# Mutating a minibinder against the RskA N-terminal domain protein

The target is an anti-sigma-K factor RskA N-terminal domain-containing protein from Nocardia.

Target sequence: MNERQVDLAHTVALGSIDDEDHHEVQELLDTEDPALRAEFITEIRRTREALATLATASASQPPAALRSRLLAAIAAEQPPVAS

Starting binder sequence: SDLLKEFAKNAKELLKNADSPEGKEFAKKQIDFYLYLYEKFGGDYEKYKEFIKENKEVLRKYILYKRDPDYPGVDPEEVKRDFEKIKEKIEKAN

This is the structural model for those sequences.
């Protein structure tokens, strides 16, 4: 996996995907190369693990209403394979 | 399209496989991270994307360092200094 593909995995994990990046991410997820696809998915997971340590270090708690809004948005999302 | 939807997509993927206590705790931490970011950026997706773009290299080094403190070419003292600047920028984003 090259450096650009690693950067894409990081942007997926950060939730900062532009429309241009979205197409490239979808191409990686749809690739005929199962080893490359697995590497990309693994990089996303490991990045989320690293970012979770940042959330733990935060002193502030988000409002409860915001948590409810995010959970509702999660329930309304299409399955990741479909999107 | 909007920041809440992007964070929801990521969180849904995490919850898809969160059937163990460890997986559930991990998903909760990541959801807390997304909520923190959402609050600090006031839900402004363009501002959030611009922030990530402007700080991509510092965040990349932080991510690599947190996964492996001995990662080649990553100076721990530089990462700590730069990341404190990132935290300060997040607190002042809104």
């Amino acid at each position: 996996m090259n450096e650009r593909q690693v950067d894409l995995a990081h942007t997926v994990a950060l939730g900062s995907i532009d429309d241009e990046d979205h197409h490239e991410v979808q191409e990686l997820l749809d690739t005929e190369d199962p080893a490359l696809r697995a590497e990309f998915i693994t990089e996303i997971r490991r990045t989320r693990e690293a970012l979770a340590t940042l959330a733990t270090a935060s002193a502030s708690q988000p409002p409860a209403a915001l948590r409810s809004r995010l959970l509702a948005a999660i329930a309304a999302e299409q399955p990741p394979v479909a999107s | 399209s909007d920041l809440l939807k992007e964070f929801a997509k990521n969180a849904k993927e995490l919850l898809k496989n969160a059937d163990s206590p460890e997986g559930k705790e991990f998903a909760k931490k990541q959801i807390d991270f997304y909520l923190y970011l959402y609050e600090k950026f006031g839900g402004d997706y363009e501002k959030y994307k611009e922030f990530i773009k402007e700080n991509k290299e510092v965040l990349r080094k932080y991510i690599l360092y947190k996964r492996d403190p001995d990662y080649p070419g990553v100076d721990p003292e530089e990462v700590k200094r730069d990341f404190e600047k990132i935290k300060e920028k997040i607190e002042k984003a809104n």

All structures and outcomes here are computed predictions, and none has been confirmed by experiment.

## Glu6Leu and Tyr48Thr

Putting leucine in place of the binder's Glu6 and threonine in place of Tyr48 is predicted to diminish binding. Glu6 only grazes target Gly15, whereas Tyr48 lies against target Leu14 and Ser16 and hydrogen-bonds to the Leu14 backbone. Threonine is probably too short to do the same, though the mutant cannot be placed reliably on the target.

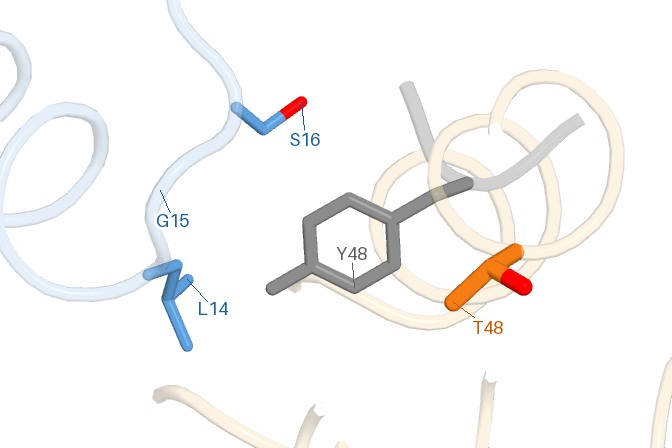
Threonine in place of Tyr48 near target Leu14, Gly15 and Ser16, with the old side chain gray, the new one orange and target residues blue. Dashes in these pictures mark polar contacts in a single prediction; only those that persist from model to model count as bonds in the text.

## Lys5Gln, Asn10Tyr and Tyr38Trp

A mutant with glutamine in place of Lys5, tyrosine in place of Asn10 and tryptophan in place of Tyr38 is predicted to diminish binding. In the working design, Lys5 hardly reaches the target, but Asn10 hydrogen-bonds to target Arg48 and the Val12 backbone, and Tyr38 to target Arg69. Bulkier rings may disrupt those bonds, although no dependable pose emerges to show it.

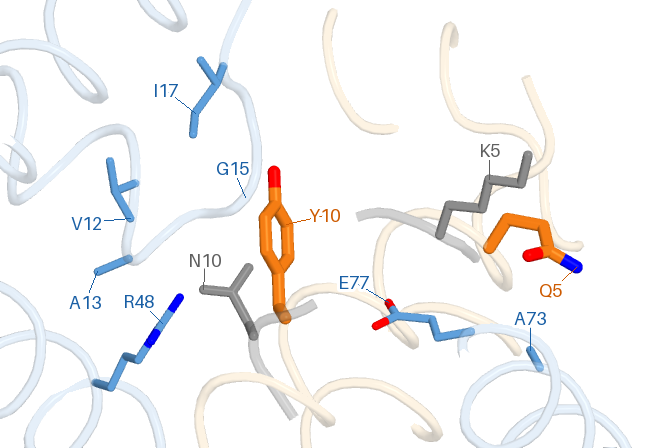
Tyrosine in place of Asn10 and glutamine in place of Lys5, with target Val12, Arg48 and Glu77.

## Phe26Arg and Tyr48Thr

Arginine in place of Phe26, paired with threonine in place of Tyr48, is predicted to diminish binding. Phe26 normally rests on target Arg48, Glu49 and Ala52, and a positive charge could be unwelcome beside Arg48. The mutant's placement is uncertain, as it was with the earlier Thr48 mutant, so losing the tyrosine may be a shared cause.

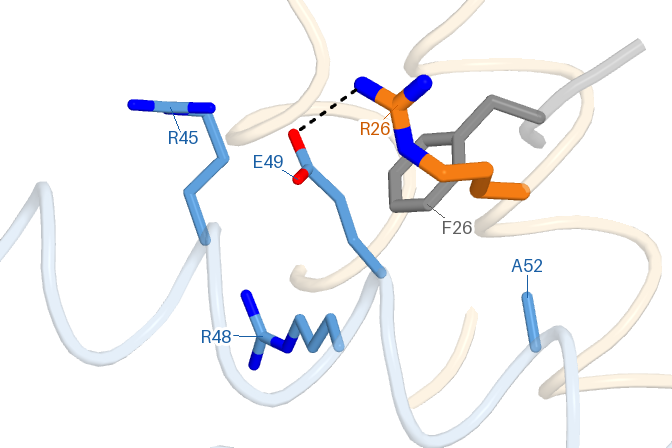
Arginine in place of Phe26, with target Arg45, Arg48, Glu49 and Ala52.

## Ala8Leu, Arg60Trp and Lys66Tyr

Together, leucine in place of Ala8, tryptophan in place of Arg60 and tyrosine in place of Lys66 are predicted to diminish binding. Each adds contact: Leu8 with target Leu70, Trp60 with target Asp7 and His10, and Tyr66 with target Glu49 and Thr53. However, binder Leu4 leaves target Leu70 and Ala73, and binder Tyr38 loses its hydrogen bond to target Arg69. The extra bulk may displace neighbours that already fit.

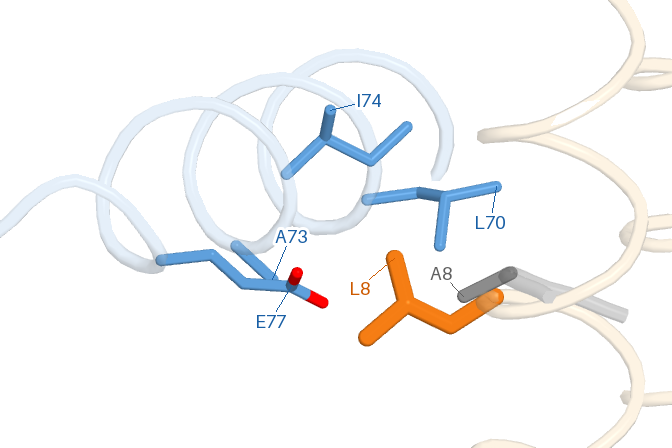
Leucine in place of Ala8, with target Leu70, Ala73 and Ile74.

## Lys29Val and Tyr34Glu

Valine in place of Lys29 with glutamate in place of Tyr34 is predicted to diminish binding sharply. Lys29 merely brushes the target, while Tyr34 hydrogen-bonds to the backbone of target Ala13. A shorter, charged glutamate seems a poor substitute there, but the mutant has no trustworthy pose to check.

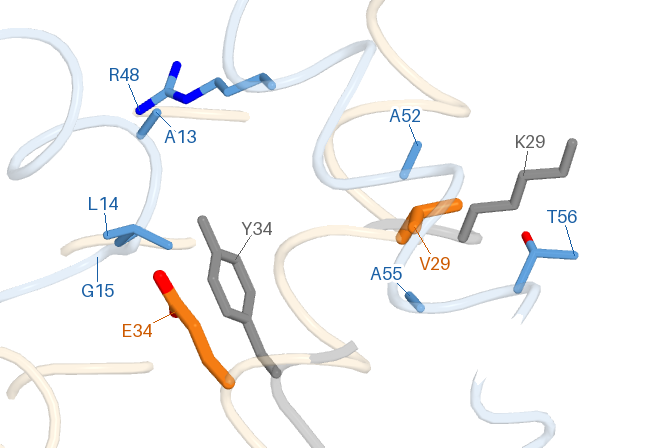
Valine in place of Lys29 and glutamate in place of Tyr34, with target Ala13, Ala52, Ala55 and Thr56.

## Lys5Glu, Glu13Asp and Ile52Met

The combination of glutamate in place of Lys5, aspartate in place of Glu13 and methionine in place of Ile52 is predicted to boost binding. Asp13 forms a salt bridge with target Arg48, which the longer glutamate only skimmed. Met52 keeps the contacts with target Leu14 and Ser16, and Glu5 makes no lasting contact. The new bridge is a plausible contributor, though it is not tested alone. All three mutations enter the working design.

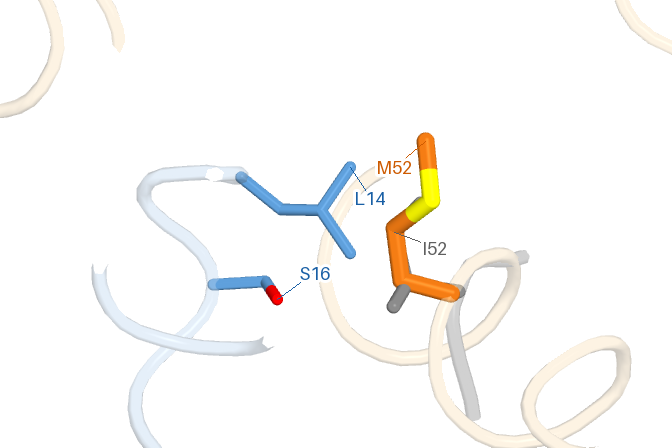
Methionine in place of Ile52, with target Leu14 and Ser16.

## Tyr34Leu, Tyr48Phe and Arg67Lys

Leucine in place of Tyr34, phenylalanine in place of Tyr48 and lysine in place of Arg67 are predicted to diminish binding greatly. Lysine keeps the charge with which Arg67 pairs with target Glu43, but neither tyrosine replacement has a hydroxyl to offer the backbone of target Ala13 or Leu14. This suggests that those hydrogen bonds matter, although the mutant's own contacts are unresolved.

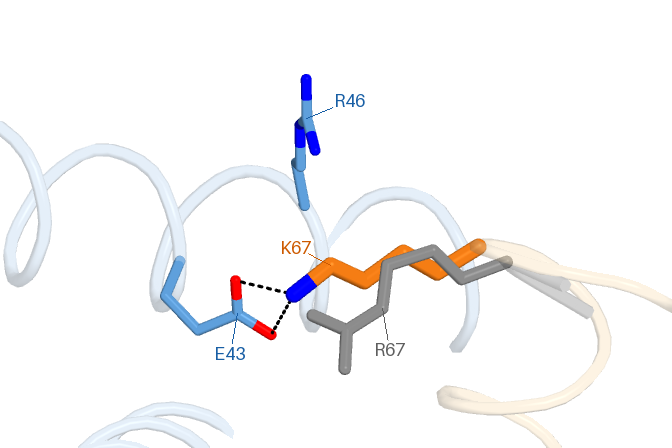
Lysine in place of Arg67, with target Glu43 and Arg46.

## Gln30Glu and Ile31Trp

With glutamate in place of Gln30 and tryptophan in place of Ile31, predicted binding diminishes steeply. Glu30 gains a salt bridge to target Arg48, and Trp31 spreads over target Leu70, Leu71 and Ile74. Meanwhile binder Asp13 loses its own bridge to that arginine, and binder Asn10 its bond to target Val12. The two acids may be competing for one partner, or the large ring may shift the helices.

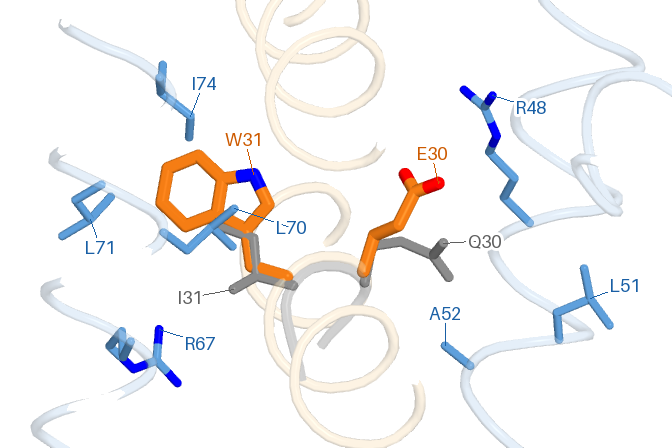
Tryptophan in place of Ile31 and glutamate in place of Gln30, with target Arg48, Leu70, Leu71 and Ile74.

## Lys9Val and Arg67Ser

Valine in place of Lys9 plus serine in place of Arg67 is predicted to diminish binding. Val9 still touches target Glu77, but Ser67 gives up the salt bridge to target Glu43 and scarcely reaches target Arg46. Binder Lys49 and Lys53 also lose bridges to target Asp19 and Asp18, so reduced charge pairing may account for the decline.

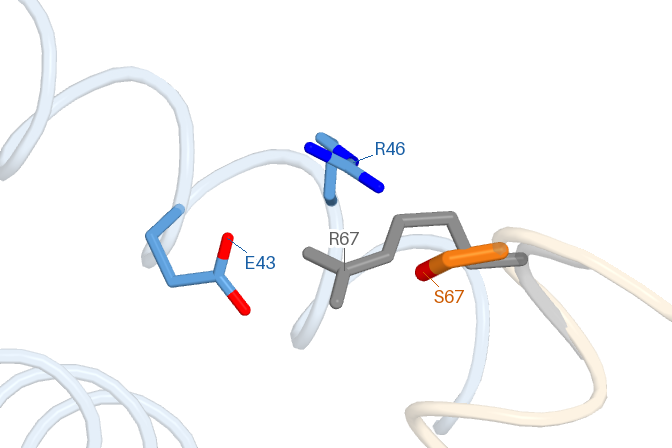
Serine in place of Arg67, with target Glu43 and Arg46.

## Asn10Tyr and Leu35Glu

Introducing tyrosine in place of Asn10 and glutamate in place of Leu35 is predicted to diminish binding. Tyr10 leans on target Arg48 without asparagine's hydrogen bonds. Glu35 gains a salt bridge to target Arg67 but sits among target Pro62, Leu66 and Leu70, where burying a charge probably carries a cost.

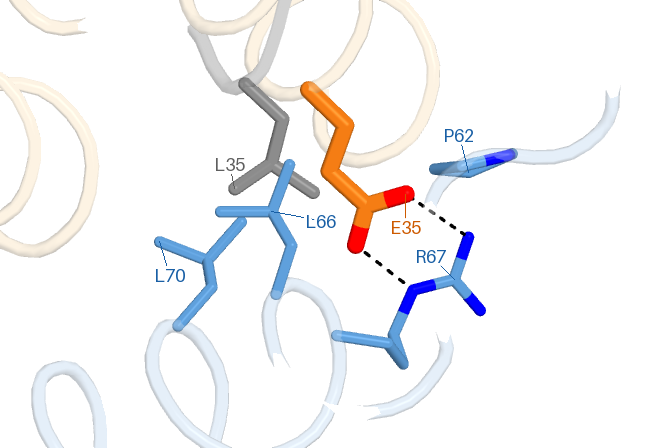
Glutamate in place of Leu35, with target Pro62, Leu66, Arg67 and Leu70.

## Gln30Met and Ile63Val

Methionine in place of Gln30 and valine in place of Ile63 are predicted to boost binding. Position 30 trades contact with target Arg48 and a hydrogen bond to the target Ala52 backbone for packing against target Leu51 and Ala52. A flexible, nonpolar side chain appears to suit that patch. Val63 retains isoleucine's contacts with target His10 and Thr47, and the working design takes on both mutations.

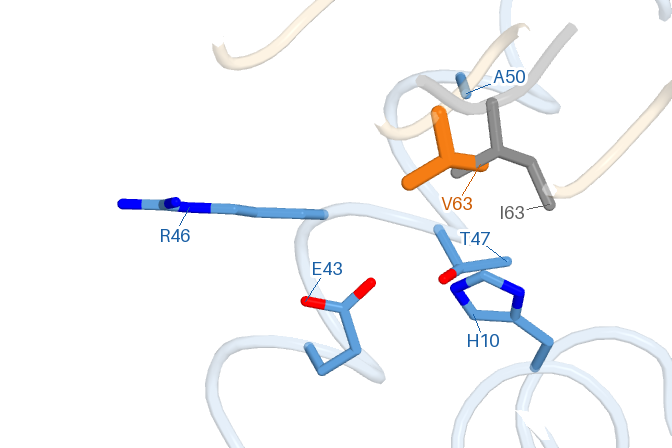
Valine in place of Ile63, with target His10 and Thr47.

## Phe7Leu, Phe33Lys and Leu35Ala

A mutant carrying leucine in place of Phe7, lysine in place of Phe33 and alanine in place of Leu35 is predicted to diminish binding severely. Position 7 makes little contact either way, and position 33 moves off target Leu51 and Leu54 toward target Ala52 and Thr56. Ala35 keeps target Pro62 and Leu66 but cannot reach target Arg67 or Leu70, which may leave that patch underfilled.

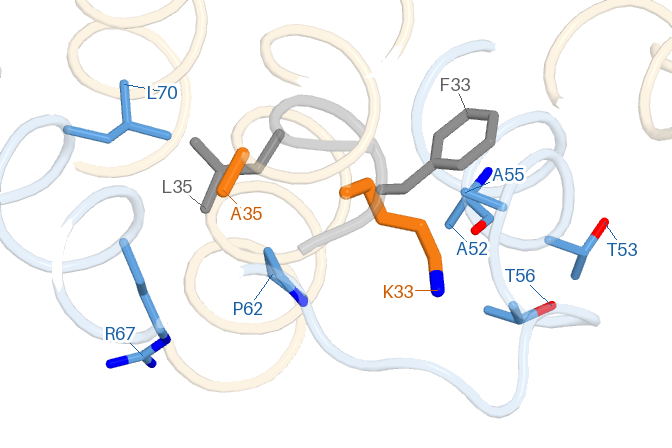
Alanine in place of Leu35 and lysine in place of Phe33, with target Ala52, Ala55, Pro62 and Leu70.

## Phe33Lys and Glu39Leu

Lysine in place of Phe33, this time with leucine in place of Glu39, is predicted to boost binding. Lys33 hydrogen-bonds to the backbone of target Ala52 and Ala55, while binder Leu37 picks up target Leu51, previously covered by the phenylalanine. Where Glu39 met only target Pro63, Leu39 also reaches target Pro62 and Leu66, plausibly a better match for this nonpolar surface.

Both mutations join the working design. Since Lys33 is tolerated here, the previous mutant's decline more likely involves its other mutations.

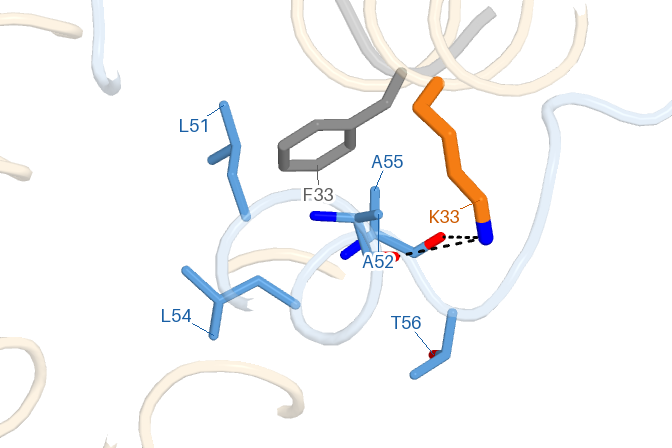
Lysine in place of Phe33, with target Leu51, Ala52, Leu54 and Ala55.

## Ala11Gly and Tyr71His

Glycine in place of Ala11 with histidine in place of Tyr71 is predicted to diminish binding sharply. Binder position 71 sits in a loop with no steady hold on the target. Gly11 loses most of alanine's contact with target Ile74, and binder Lys33 loses its backbone bonds. Glycine's flexibility may also loosen the binder's first helix.

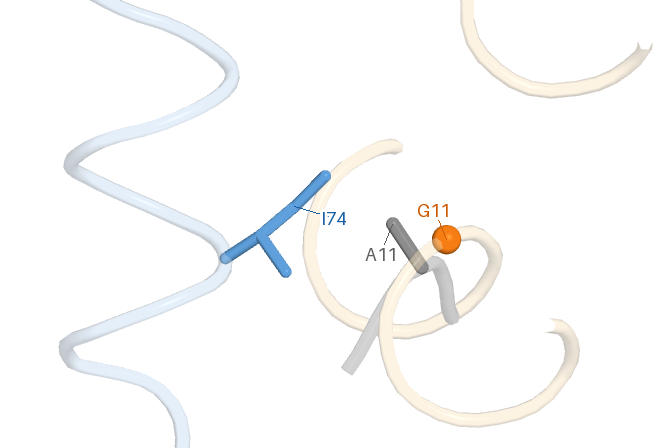
Glycine in place of Ala11, with target Ile74.

## Ala8Leu and Lys16Arg

With leucine in place of Ala8 and arginine in place of Lys16, predicted binding diminishes greatly. Arg16 only grazes target Gln78. Leu8 again reaches target Leu70, and binder Leu4 again loses it, now along with target Arg69. Seeing this exchange in both Leu8 mutants suggests that a larger side chain crowds the site.

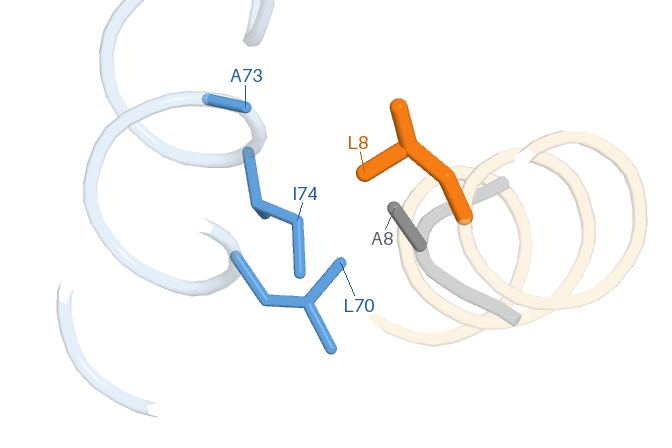
Leucine in place of Ala8, with target Leu70, Ala73 and Ile74.

## Phe83Glu and Glu91Leu

Glutamate in place of Phe83 and leucine in place of Glu91 are predicted to diminish binding strongly. Phe83 covers target Thr53 and Leu54, whereas Glu83 hardly meets the leucine. Leu91 cannot make glutamate's hydrogen bond to target Thr56. The binder's fourth helix thus loses both a nonpolar and a polar contact, and either could matter.

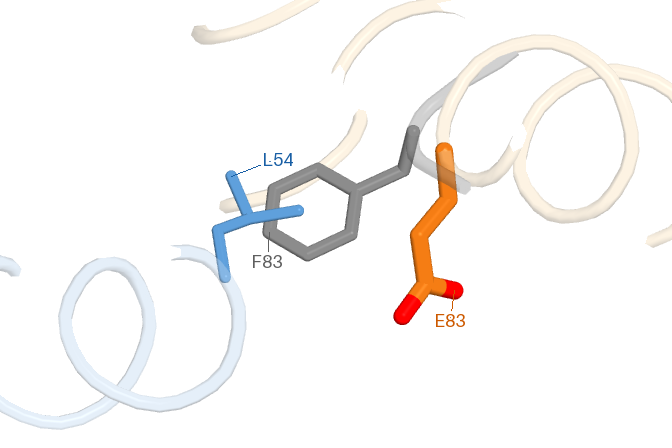
Glutamate in place of Phe83 near target Leu54, with the old binder laid onto the new pose.

## Asp32Val and Tyr38Glu

Valine in place of Asp32, combined with glutamate in place of Tyr38, is predicted to diminish binding severely. Asp32 forms a salt bridge with target Arg67, and Tyr38 rests on target Leu66. The mutant has no reliable placement, but removing charge from the first site and adding it to the second probably mismatches both.

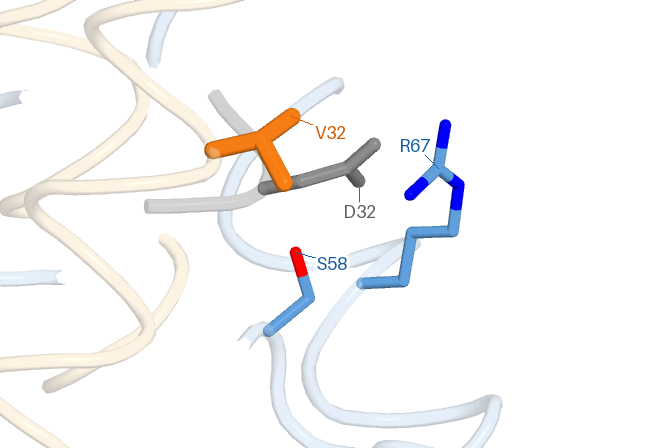
Valine in place of Asp32 near target Ser58 and Arg67, with the mutant laid onto the earlier design's pose.

## Asp13Ala, Lys53Leu and Arg67Glu

Alanine in place of Asp13, leucine in place of Lys53 and glutamate in place of Arg67 are together predicted to diminish binding steeply. Glu67 turns a like-charge encounter with target Arg46 into a salt bridge. However, Ala13 and Leu53 give up bridges to target Arg48 and Asp18, losses that may outweigh any gain.

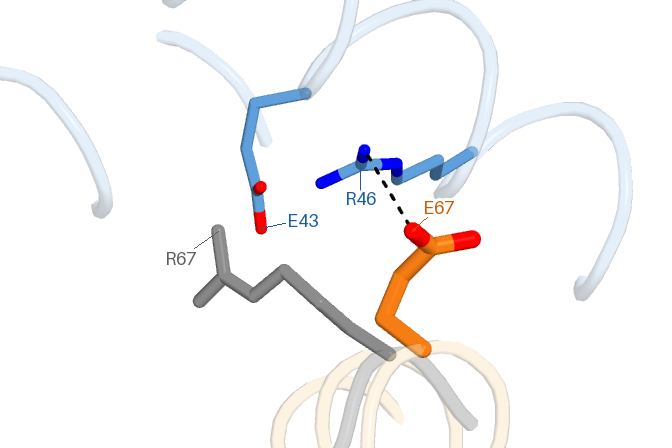
Glutamate in place of Arg67, with target Glu43 and Arg46.

## The final design and what the target wants

The best design carries Glu5, Asp13, Met30, Lys33, Leu39, Met52 and Val63, which together are predicted to boost binding greatly over the start.

Final binder sequence: SDLLEEFAKNAKDLLKNADSPEGKEFAKKMIDKYLYLYLKFGGDYEKYKEFMKENKEVLRKYVLYKRDPDYPGVDPEEVKRDFEKIKEKIEKAN

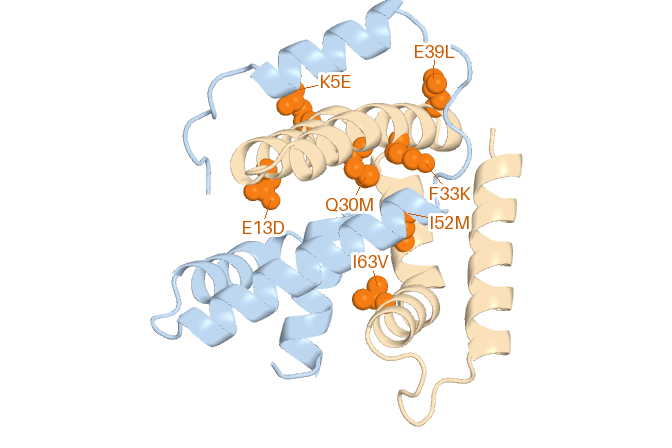
The final complex, with the target pale blue, the binder pale orange and side chains that differ from the start as orange spheres.

The predictions favor nonpolar binder side chains over the target's nonpolar patches: Met30 on target Leu51 and Ala52, Leu35 and Leu39 around target Pro62 and Leu66, and Phe83 on target Leu54. Facing target Ile74, alanine appears to be the preferred size at binder positions 8 and 11.

Around these patches, they favor specific polar partners. The binder's Asp13, Asp32 and Lys53 pair with the target's Arg48, Arg67 and Asp18 respectively, and binder Asn10 also hydrogen-bonds to target Arg48. Binder Lys33 and Tyr48 bond to the target backbone, and Tyr34 seems worth keeping, although its initial backbone bond is absent from the final model.

Because every mutant combines mutations, these preferences remain inferences. The predictions argue against acids at binder positions 30, 35, 38 and 83, extra bulk at 8 and 10, and smaller residues at 11 and 35. They also repeatedly disfavor mutants that gain a new contact while losing established ones.